Antibody replacements against a CdiI immunity protein domain

An arginine on a target loop marked one end of this site, where it met a glutamate and tyrosines of the starting antibody. The rest of the site mixed acidic and hydrophobic residues on helices and loops. The target was a CdiI immunity protein domain-containing protein from Pseudomonadaceae, and the binder was an antibody Fv. All structures and outcomes here were computed predictions about the interface, not measurements.

Target sequence: MGVLEVCLDVLEIRNWISEKLMLIRSDISKEAFSDISHYMTHGEYEMAFEYLLLEVMDLKLNEKFIDGEVVEIAVCLGLDRDYHYDENFWQRLSSIWGRILYEVAES

Starting antibody: VH: EVQLVESGGGLVQPGGSLRLSCAASGFTISKYGIHWVRQAPGKGLEWVAYINPNQGQTSYADSVKGRFTISADTSKNTAYLQMNSLRAEDTAVYYCAREQPSEDRPYFFYLGYWGQGTLVTVSS VL: DIQMTQSPSSLSASVGDRVTITCRASQSVFLSLAWYQQKPGKAPKLLIYSAANLQSGVPSRFSGSRSGTDFTLTISSLQPEDFATYYCQQSVTPYPWTFGQGTKVEIK

Backbone model:
Amino acid sequence: MGVLEVCLDVLEIRNWISEKLMLIRSDISKEAFSDISHYMTHGEYEMAFEYLLLEVMDLKLNEKFIDGEVVEIAVCLGLDRDYHYDENFWQRLSSIWGRILYEVAES
Amino acid sequence: EVQLVESGGGLVQPGGSLRLSCAASGFTISKYGIHWVRQAPGKGLEWVAYINPNQGQTSYADSVKGRFTISADTSKNTAYLQMNSLRAEDTAVYYCAREQPSEDRPYFFYLGYWGQGTLVTVSS
Amino acid sequence: DIQMTQSPSSLSASVGDRVTITCRASQSVFLSLAWYQQKPGKAPKLLIYSAANLQSGVPSRFSGSRSGTDFTLTISSLQPEDFATYYCQQSVTPYPWTFGQGTKVEIK
């Protein structure tokens, strides 16, 4: 966890990832399910979330997810600053679920 | 300084139409989400509509869907709310408001700037 | 749609009192919760964003907190200028956004 004044606690993040993994269980391969579950049992929630969301984006399951929830979890996990699988992860995620900020951030 | 000025309110009969304007100054409207929020006399706040003026993406409360249309003219730095098929329950002060991203969390928004409101009265 | 239930709907308090207003969301809104102050005849003014973050220029006697879907606005020592109606609002995307019904604070 980064140095954020207010963010979701780790149990909320864990529960969210578990719920969404079960939501798309029938859409992903047994290997992907097993790998994400492995990260979850080892407390590697950043890696679990990144893998989960990469699967969601690659399989075009985006509309099953609530935009503000995806962005909130990602920011709480520090994934707007750190990447494990895809250096463009945040760019991809924010283009789908994020609000487009590119002219707002400079004001 | 950031300012939003609503205009176009007035008295209208049920079934009538009215167009509200939200003139923006101190910022470029295409860079921010614009919302309409209304408040019936003696009642609370009700979110009405949103537009991304850059991309034209819109959203509406169920209570106004199909009757109201939010739009923006970036060349005039102005947003609009076209209200058709007006009903008595649409009587309210209508505020336009600009989204503001939070300083530490620029992906999350709240309504940081509001106009003074314009009154719409729908009455026989 | 996410319903926001505020309580109480009104209260009377004396200058210097600690005032607490609560807001409950019908489902999780995470941290996407703001508090607004509205004085008669005026537009709302943002006080608190992201559940607990104080907007610039807002006095430090105002604070916000979250426990699950329950949110609290606290005024630690009520001042005469705090006579107003307070609204919570969830800002979860995608829309719609929704407000609580408001809490009117009256000075005794």
């Amino acid at each position: 966890m980064g140095v954020l004044e207010v963010c979701l606690d780790v149990l909320e993040i864990r529960n969210w990832i578990s719920e969404k993994l079960m939501l798309i269980r029938s859409d992903i391969s047994k290997e992907a399910f097993s790998d994400i579950s492995h990260y979850m049992t080892h407390g590697e929630y950043e890696m679990a979330f990144e893998y989960l969301l990469l699967e969601v984006m690659d399989l075009k399951l985006n509309e099953k997810f609530i935009d503000g929830e995806v962005v909130e979890i990602a920011v709480c996990l520090g994934l707007d600053r750190d990447y494990h699988y895809d250096e463009n992860f945040w760019q991809r995620l924010s283009s789908i679920w994020g609000r487009i900020l590119y002219e707002v951030a400079e004001s | 300084e950031v300012q939003l000025v609503e205009s176009g309110g007035g008295l209208v009969q049920p079934g009538g139409s009215l167009r509200l304007s939200c003139a923006a100054s101190g910022f470029t409207i295409s860079k921010y989400g614009i919302h309409w929020v209304r408040q019936a006399p003696g009642k609370g706040l009700e979110w009405v509509a949103y537009i991304n003026p850059n991309q034209g993406q819109t959203s509406y409360a169920d209570s106004v869907k199909g009757r109201f249309t939010i739009s923006a003219d970036t060349s005039k730095n102005t947003a609009y709310l076209q209200m058709n098929s007006l009903r008595a329950e649409d009587t309210a002060v209508y505020y336009c408001a600009r989204e503001q991203p939070s300083e530490d969390r620029p992906y999350f928004f709240y309504l940081g700037y509001w106009g003074q409101g314009t009154l719409v009265t729908v009455s026989s | 749609d996410i319903q926001m239930t505020q309580s109480p709907s009104s209260l009377s308090a004396s200058v210097g009192d600690r005032v607490t207003i609560t807001c409950r969301a019908s489902q999780s809104v995470f941290l996407s919760l703001a508090w607004y102050q509205q004085k008669p005849g005026k537009a709302p003014k943002l006080l608190i964003y992201s559940a607990a973050n104080l907007q610039s220029g807002v006095p430090s006697r105002f604070s916000g907190s979250r426990s699950g879907t329950d949110f609290t606005l606290t005024i630690s020592s009520l001042q005469p200028e705090d006579f107003a109606t307070y609204y919570c609002q969830q800002s979860v995307t995608p829309y719609p956004w929704t407000f609580g019904q408001g809490t009117k604070v009256e000075i005794k």

Antibody residues are labelled heavy or light and numbered sequentially along each chain; all others belong to the target. Each trial was compared with the reference, the best design up to that point.

At the start, heavy E99 formed a salt bridge with target R99, and heavy Y107, F108 and F109 in CDR-H3 packed across V71, E72, V75, W90, R99 and L101. Light F30 lay against L8, W16, E69, E72 and I73, while light CDR-L3 met D67 and G68.

Trial 1, heavy N52→I + light N53→L, improved predicted binding. Neither asparagine had made much contact. Heavy I52 in CDR-H2 now packed on target R99, though heavy Y50 lost its hold there, and light L53 in CDR-L2 packed on V6. Nonpolar side chains plausibly suited both the valine and the arginine's hydrocarbon stem. The pair became part of the reference.

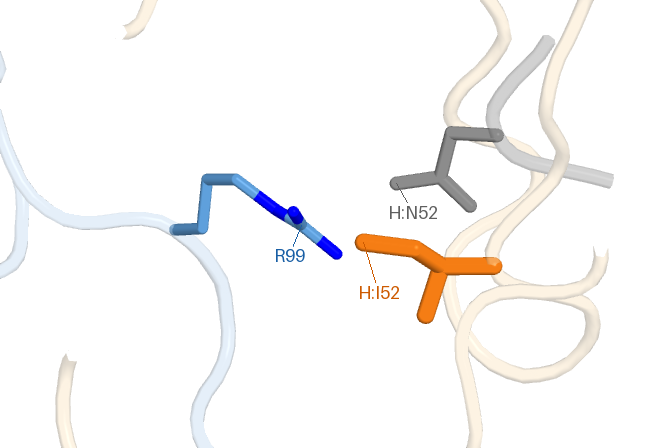
Heavy N52→I beside target R99, with the old side chain gray, the new one orange and the target blue. Here and below, any dashes link polar atoms that lie close in one sampled model; some don't hold up in repeat predictions, and the text doesn't count them.

Trial 2, heavy F108→R + light F30→K, ranked far lower, with no reliable pose. Heavy F108 had covered target V71, E72 and V75, and light F30 in CDR-L1 had covered the patch around W16. Despite the nearby glutamates, positive charges were apparently poor substitutes for rings on these partly hydrophobic surfaces.

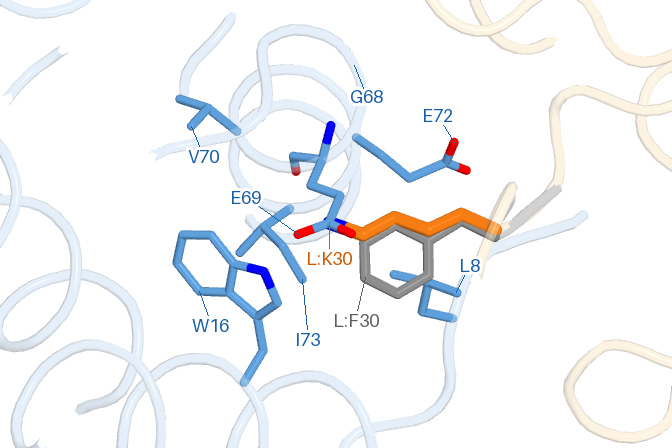
Light F30→K near target L8, W16, E69, E72 and I73.

In trial 3, heavy Y107→L + light S32→H made binding much less likely, by the model, and left the pose uncertain. Heavy Y107 had packed on target V75, D80, W90 and L101 and hydrogen-bonded to D80. Leucine offered neither ring nor hydroxyl, while histidine added bulk at a CDR-L1 position that had only grazed E72.

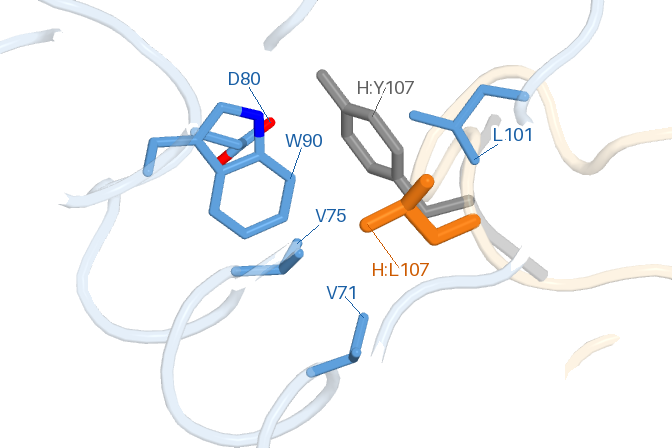
Heavy Y107→L near target V75, D80, W90 and L101.

Trial 4, heavy Y107→F + light Y95→F, sharply reduced predicted binding. Only hydroxyls were removed, yet the model could not place the antibody confidently. Heavy Y107 could no longer have bonded to target D80, a possible cause, but light Y95 in CDR-L3, which had packed on I66, changed too.

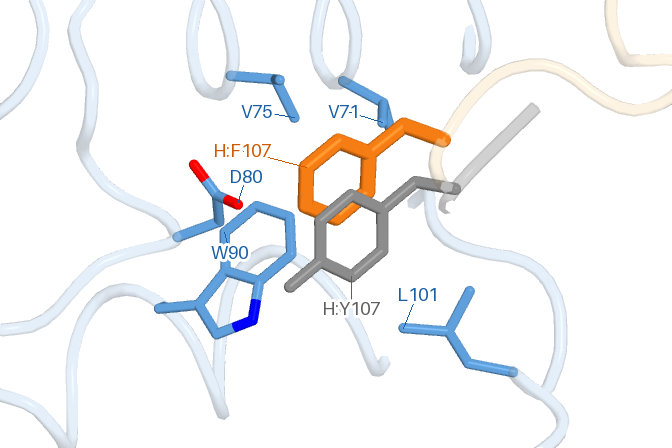
Heavy Y107→F near target V75, D80, W90 and L101.

In trial 5, light F30→Q + light T93→Y ranked far lower and gave no trustworthy pose. Glutamine put a polar group where the ring had met target L8, W16 and I73. Light T93 had packed on D67 and shared a backbone hydrogen bond with G68, a close approach that a tyrosine may have crowded.

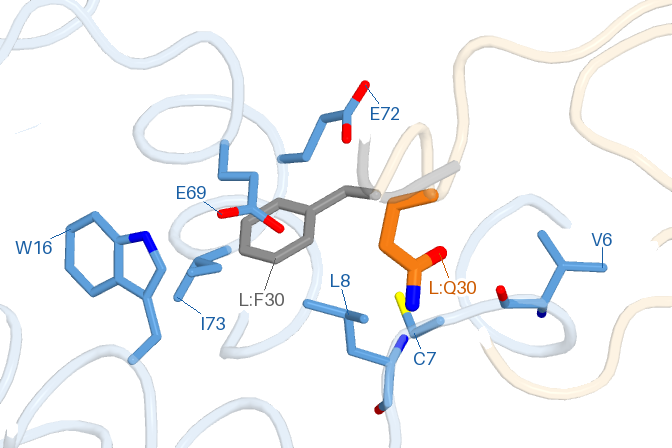
Light F30→Q near target L8, W16, E69, E72 and I73.

Trial 6, heavy Y32→D + light S32→D, was expected to reduce affinity greatly. No dependable pose emerged. Heavy Y32 in CDR-H1 had packed on target Y102, which aspartate was poorly suited to do, and the light-chain aspartate may have been repelled by E72.

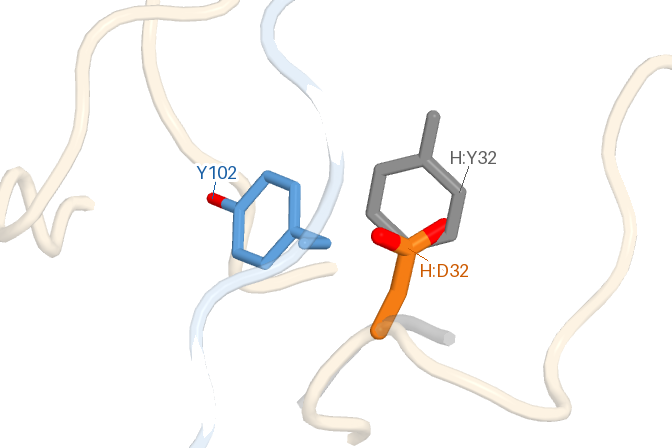
Heavy Y32→D beside target Y102.

With trial 7, heavy Q100→M + heavy F108→Y, predicted binding fell steeply. Heavy Y108 kept target E72 and V75 but lost V71, and heavy R105 lost its salt bridge to E72. Heavy M100, also in CDR-H3, found no steady partner where glutamine had brushed Y102. The added hydroxyl may have fitted badly among the valines.

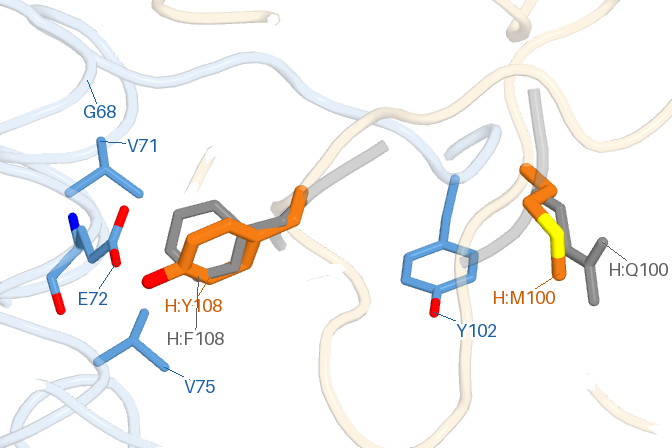
Heavy F108→Y and heavy Q100→M with target V71, E72, V75 and Y102.

Trial 8, light S28→D + light P94→N, ranked far lower, and its pose was unresolved. Light S28 in CDR-L1 had been just within reach of target E69, so aspartate risked repulsion. Light P94 had packed on D67, and losing its rigid ring may have loosened CDR-L3.

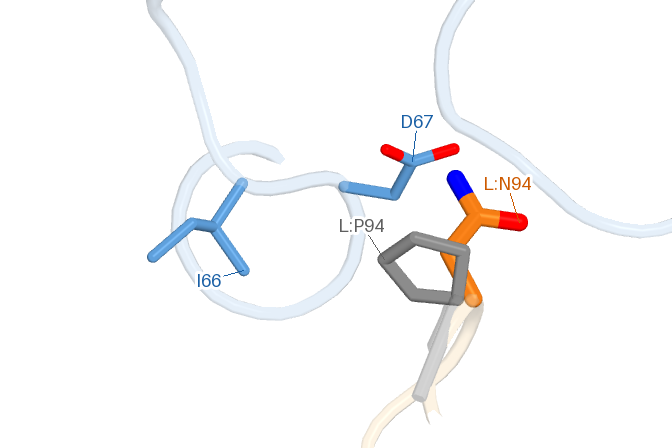
Light P94→N near target I66 and D67.

Trial 9, heavy F109→I + light F30→Y, was much less likely to bind, by the model, which settled on no clear pose. Heavy F109 had packed on target R99 and Y102, both good partners for a flat ring that isoleucine lacked. Light Y30 brought a hydroxyl to the hydrophobic patch around W16.

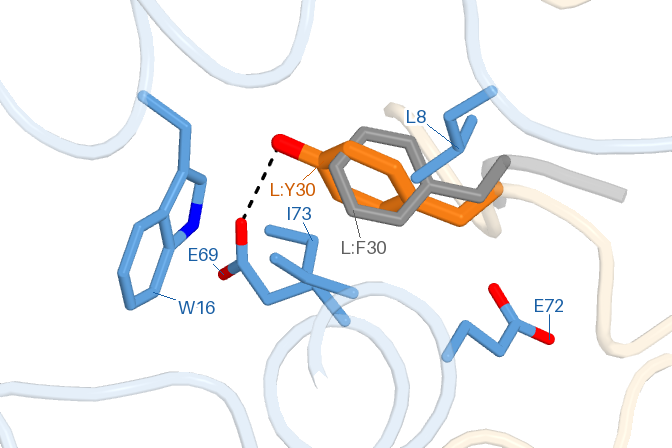
Light F30→Y near target L8, W16, E69, E72 and I73.

Trial 10, heavy N54→Y + light T93→S, was expected to enhance affinity. Heavy N54 in CDR-H2 had lacked a steady contact, whereas the tyrosine packed on target L101 and Y102 and hydrogen-bonded to the I100 backbone. That longer reach probably helped, although heavy Y32 and P101 left Y102 as heavy K31 arrived. Light S93 gave up packing on D67 but kept the backbone bond to G68. Both replacements were carried forward.

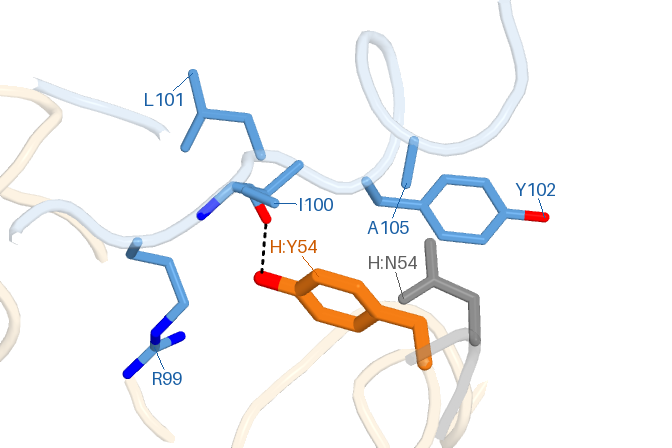
Heavy N54→Y near target I100, L101 and Y102.

In trial 11, heavy F108→Q + light L31→Y greatly reduced predicted binding. Heavy Q108 traded packing on target V71 and E72 for a hydrogen bond to E72. Light Y31 in CDR-L1 kept the leucine's contacts with V6 and C7 but exchanged E72 for L8. The new polar bond apparently did not make up for the lost packing.

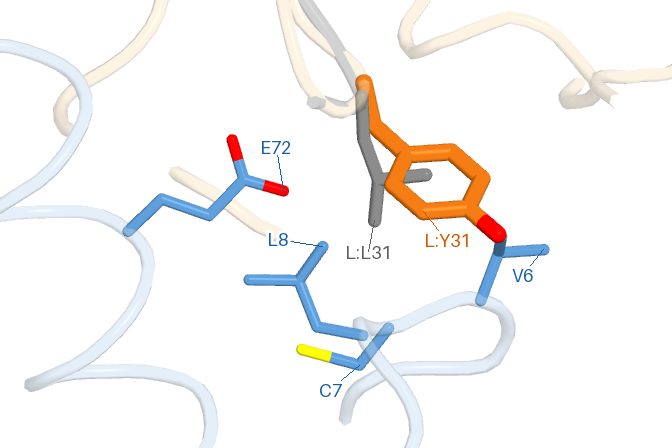
Light L31→Y near target V6, C7, L8 and E72.

Trial 12, heavy G33→D + light S50→G, ranked far lower, without a credible pose. Heavy G33 in CDR-H1 had only skirted target R99, as light S50 in CDR-L2 had V6. Those faint contacts did not explain the result, though there may have been no room for aspartate.

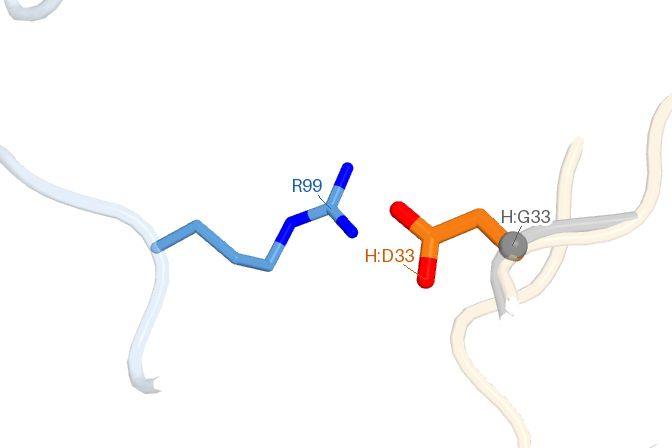
Heavy G33→D beside target R99.

Trial 13, heavy Y54→M + light P94→L, was expected to weaken affinity severely. Methionine kept neither the tyrosine's bond to the target I100 backbone nor its packing on L101 and Y102. Light L94 still packed on D67, but light S93 lost its backbone bond to G68, suggesting that proline had held the loop in shape.

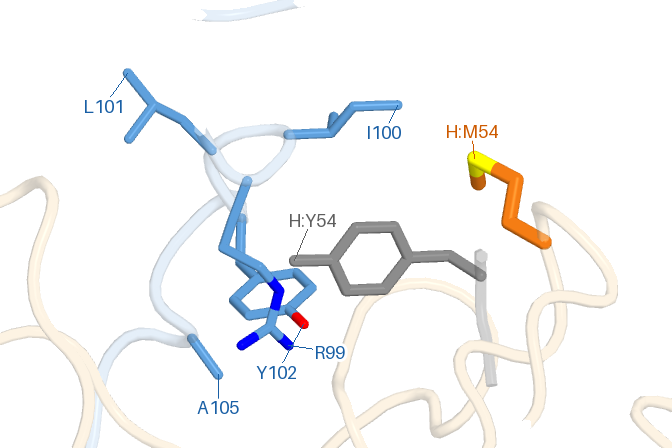
Heavy Y54→M near target I100, L101 and Y102.

In trial 14, heavy D104→L + light F30→Y ranked far lower. Heavy D104 in CDR-H3 had scarcely reached target L4, and leucine made no lasting contact. Light Y30 gained a hydrogen bond to E69 but lost W16 and I73, as though its hydroxyl had drawn the ring off the hydrophobic patch.

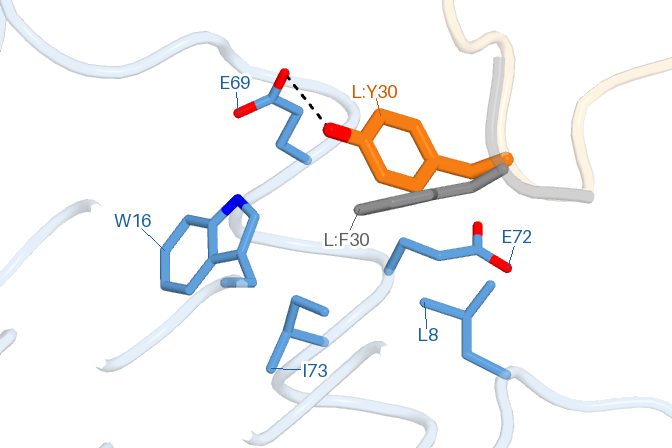
Light F30→Y with target L8, W16, E69, E72 and I73.

Trial 15, heavy Q55→I + heavy Y107→H, cut predicted binding drastically and left the placement in doubt. Heavy Q55 in CDR-H2 had been marginal to target R99 and I100. Heavy Y107 had packed on D80, W90 and L101, a surface that the smaller, more polar histidine probably covered less well.

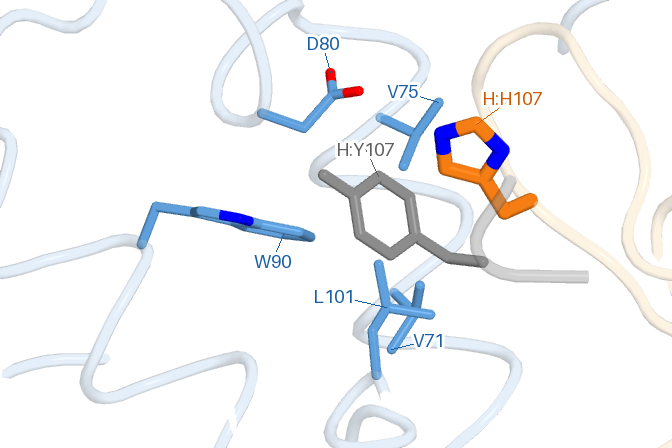
Heavy Y107→H near target D80, W90 and L101.

Trial 16, light F30→A + light S50→N, was far less likely to bind, by the model, and yielded no firm pose. Alanine was too short to replace the ring against target L8, W16 and I73. That seemed the likelier cause, since light S50 had hardly met V6.

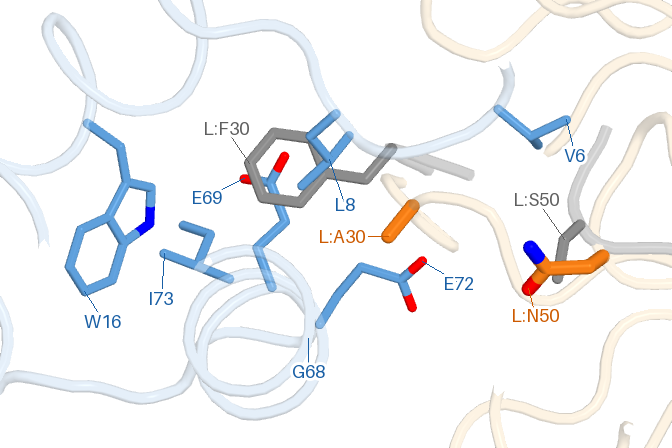
Light F30→A and light S50→N near target V6, L8, W16 and I73.

Trial 17, light L53→N + light P96→T, reduced predicted binding. The restored asparagine only skimmed target V3, L4 and E5, where leucine had packed on V6. This was consistent with trial 1, although light position 96 in CDR-L3, with no steady contact before or after, could have affected loop shape.

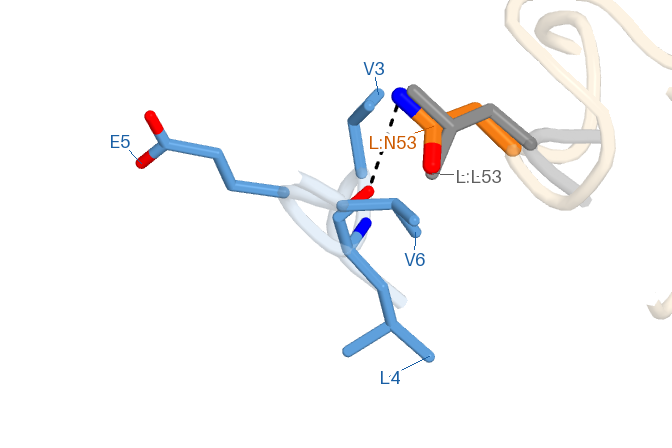
Light L53→N near target V3, L4, E5 and V6.

Trial 18, heavy S30→N + light S50→R, ranked higher. Heavy position 30 in CDR-H1 remained peripheral to target Y102. Light R50 replaced a glancing contact with a hydrogen bond to the V6 backbone and a salt bridge to E72, probably helped by its length and charge. Heavy R105 gave up its own bridge to E72 and lay against V75, near the like charge of R81. Both replacements were kept.

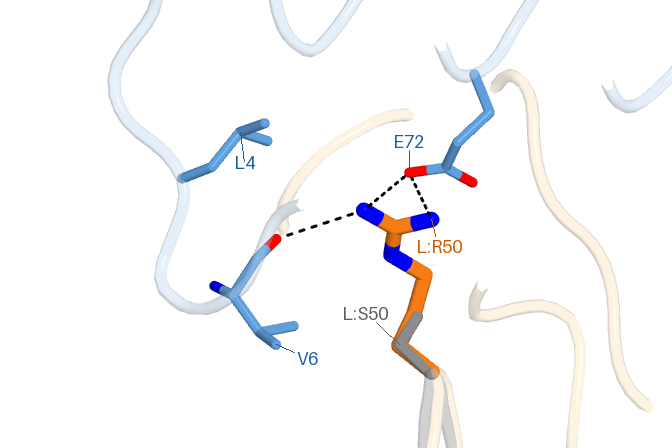
Light S50→R near target L4, V6 and E72.

That design was the best overall, ranking far higher than the start with a confidently predicted interface. It carried heavy S30→N + N52→I + N54→Y and light S50→R + N53→L + T93→S.

Final antibody: VH: EVQLVESGGGLVQPGGSLRLSCAASGFTINKYGIHWVRQAPGKGLEWVAYIIPYQGQTSYADSVKGRFTISADTSKNTAYLQMNSLRAEDTAVYYCAREQPSEDRPYFFYLGYWGQGTLVTVSS VL: DIQMTQSPSSLSASVGDRVTITCRASQSVFLSLAWYQQKPGKAPKLLIYRAALLQSGVPSRFSGSRSGTDFTLTISSLQPEDFATYYCQQSVSPYPWTFGQGTKVEIK

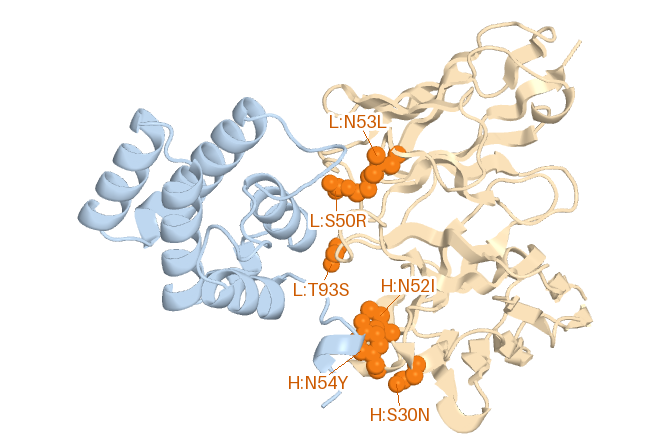
The final complex, with the target pale blue, the antibody pale orange and the changed side chains as orange spheres.

Because replacements came in pairs, preferences at single positions remained inferences. The predictions favored an aromatic core: phenylalanine at light 30 against target L8, W16 and I73, phenylalanine at heavy 108 on V71 and V75, and tyrosine at heavy 107 on D80 and W90. Every variant that altered one of these ranked far lower, even with a similar ring.

Around that core, they favored nonpolar side chains at heavy 52 and light 53 for target R99 and V6, tyrosine at heavy 54 for the loop from I100 to Y102, and arginine at light 50 for E72. The best design also kept heavy E99 and F109 on R99, light L31 on V6 and C7, light R66 paired with E12, and a small light 93 beside light P94 at G68 and D67. They disfavored trading hydrophobic packing for polar contacts, adding aspartates near target glutamates, and replacing the CDR-L3 prolines.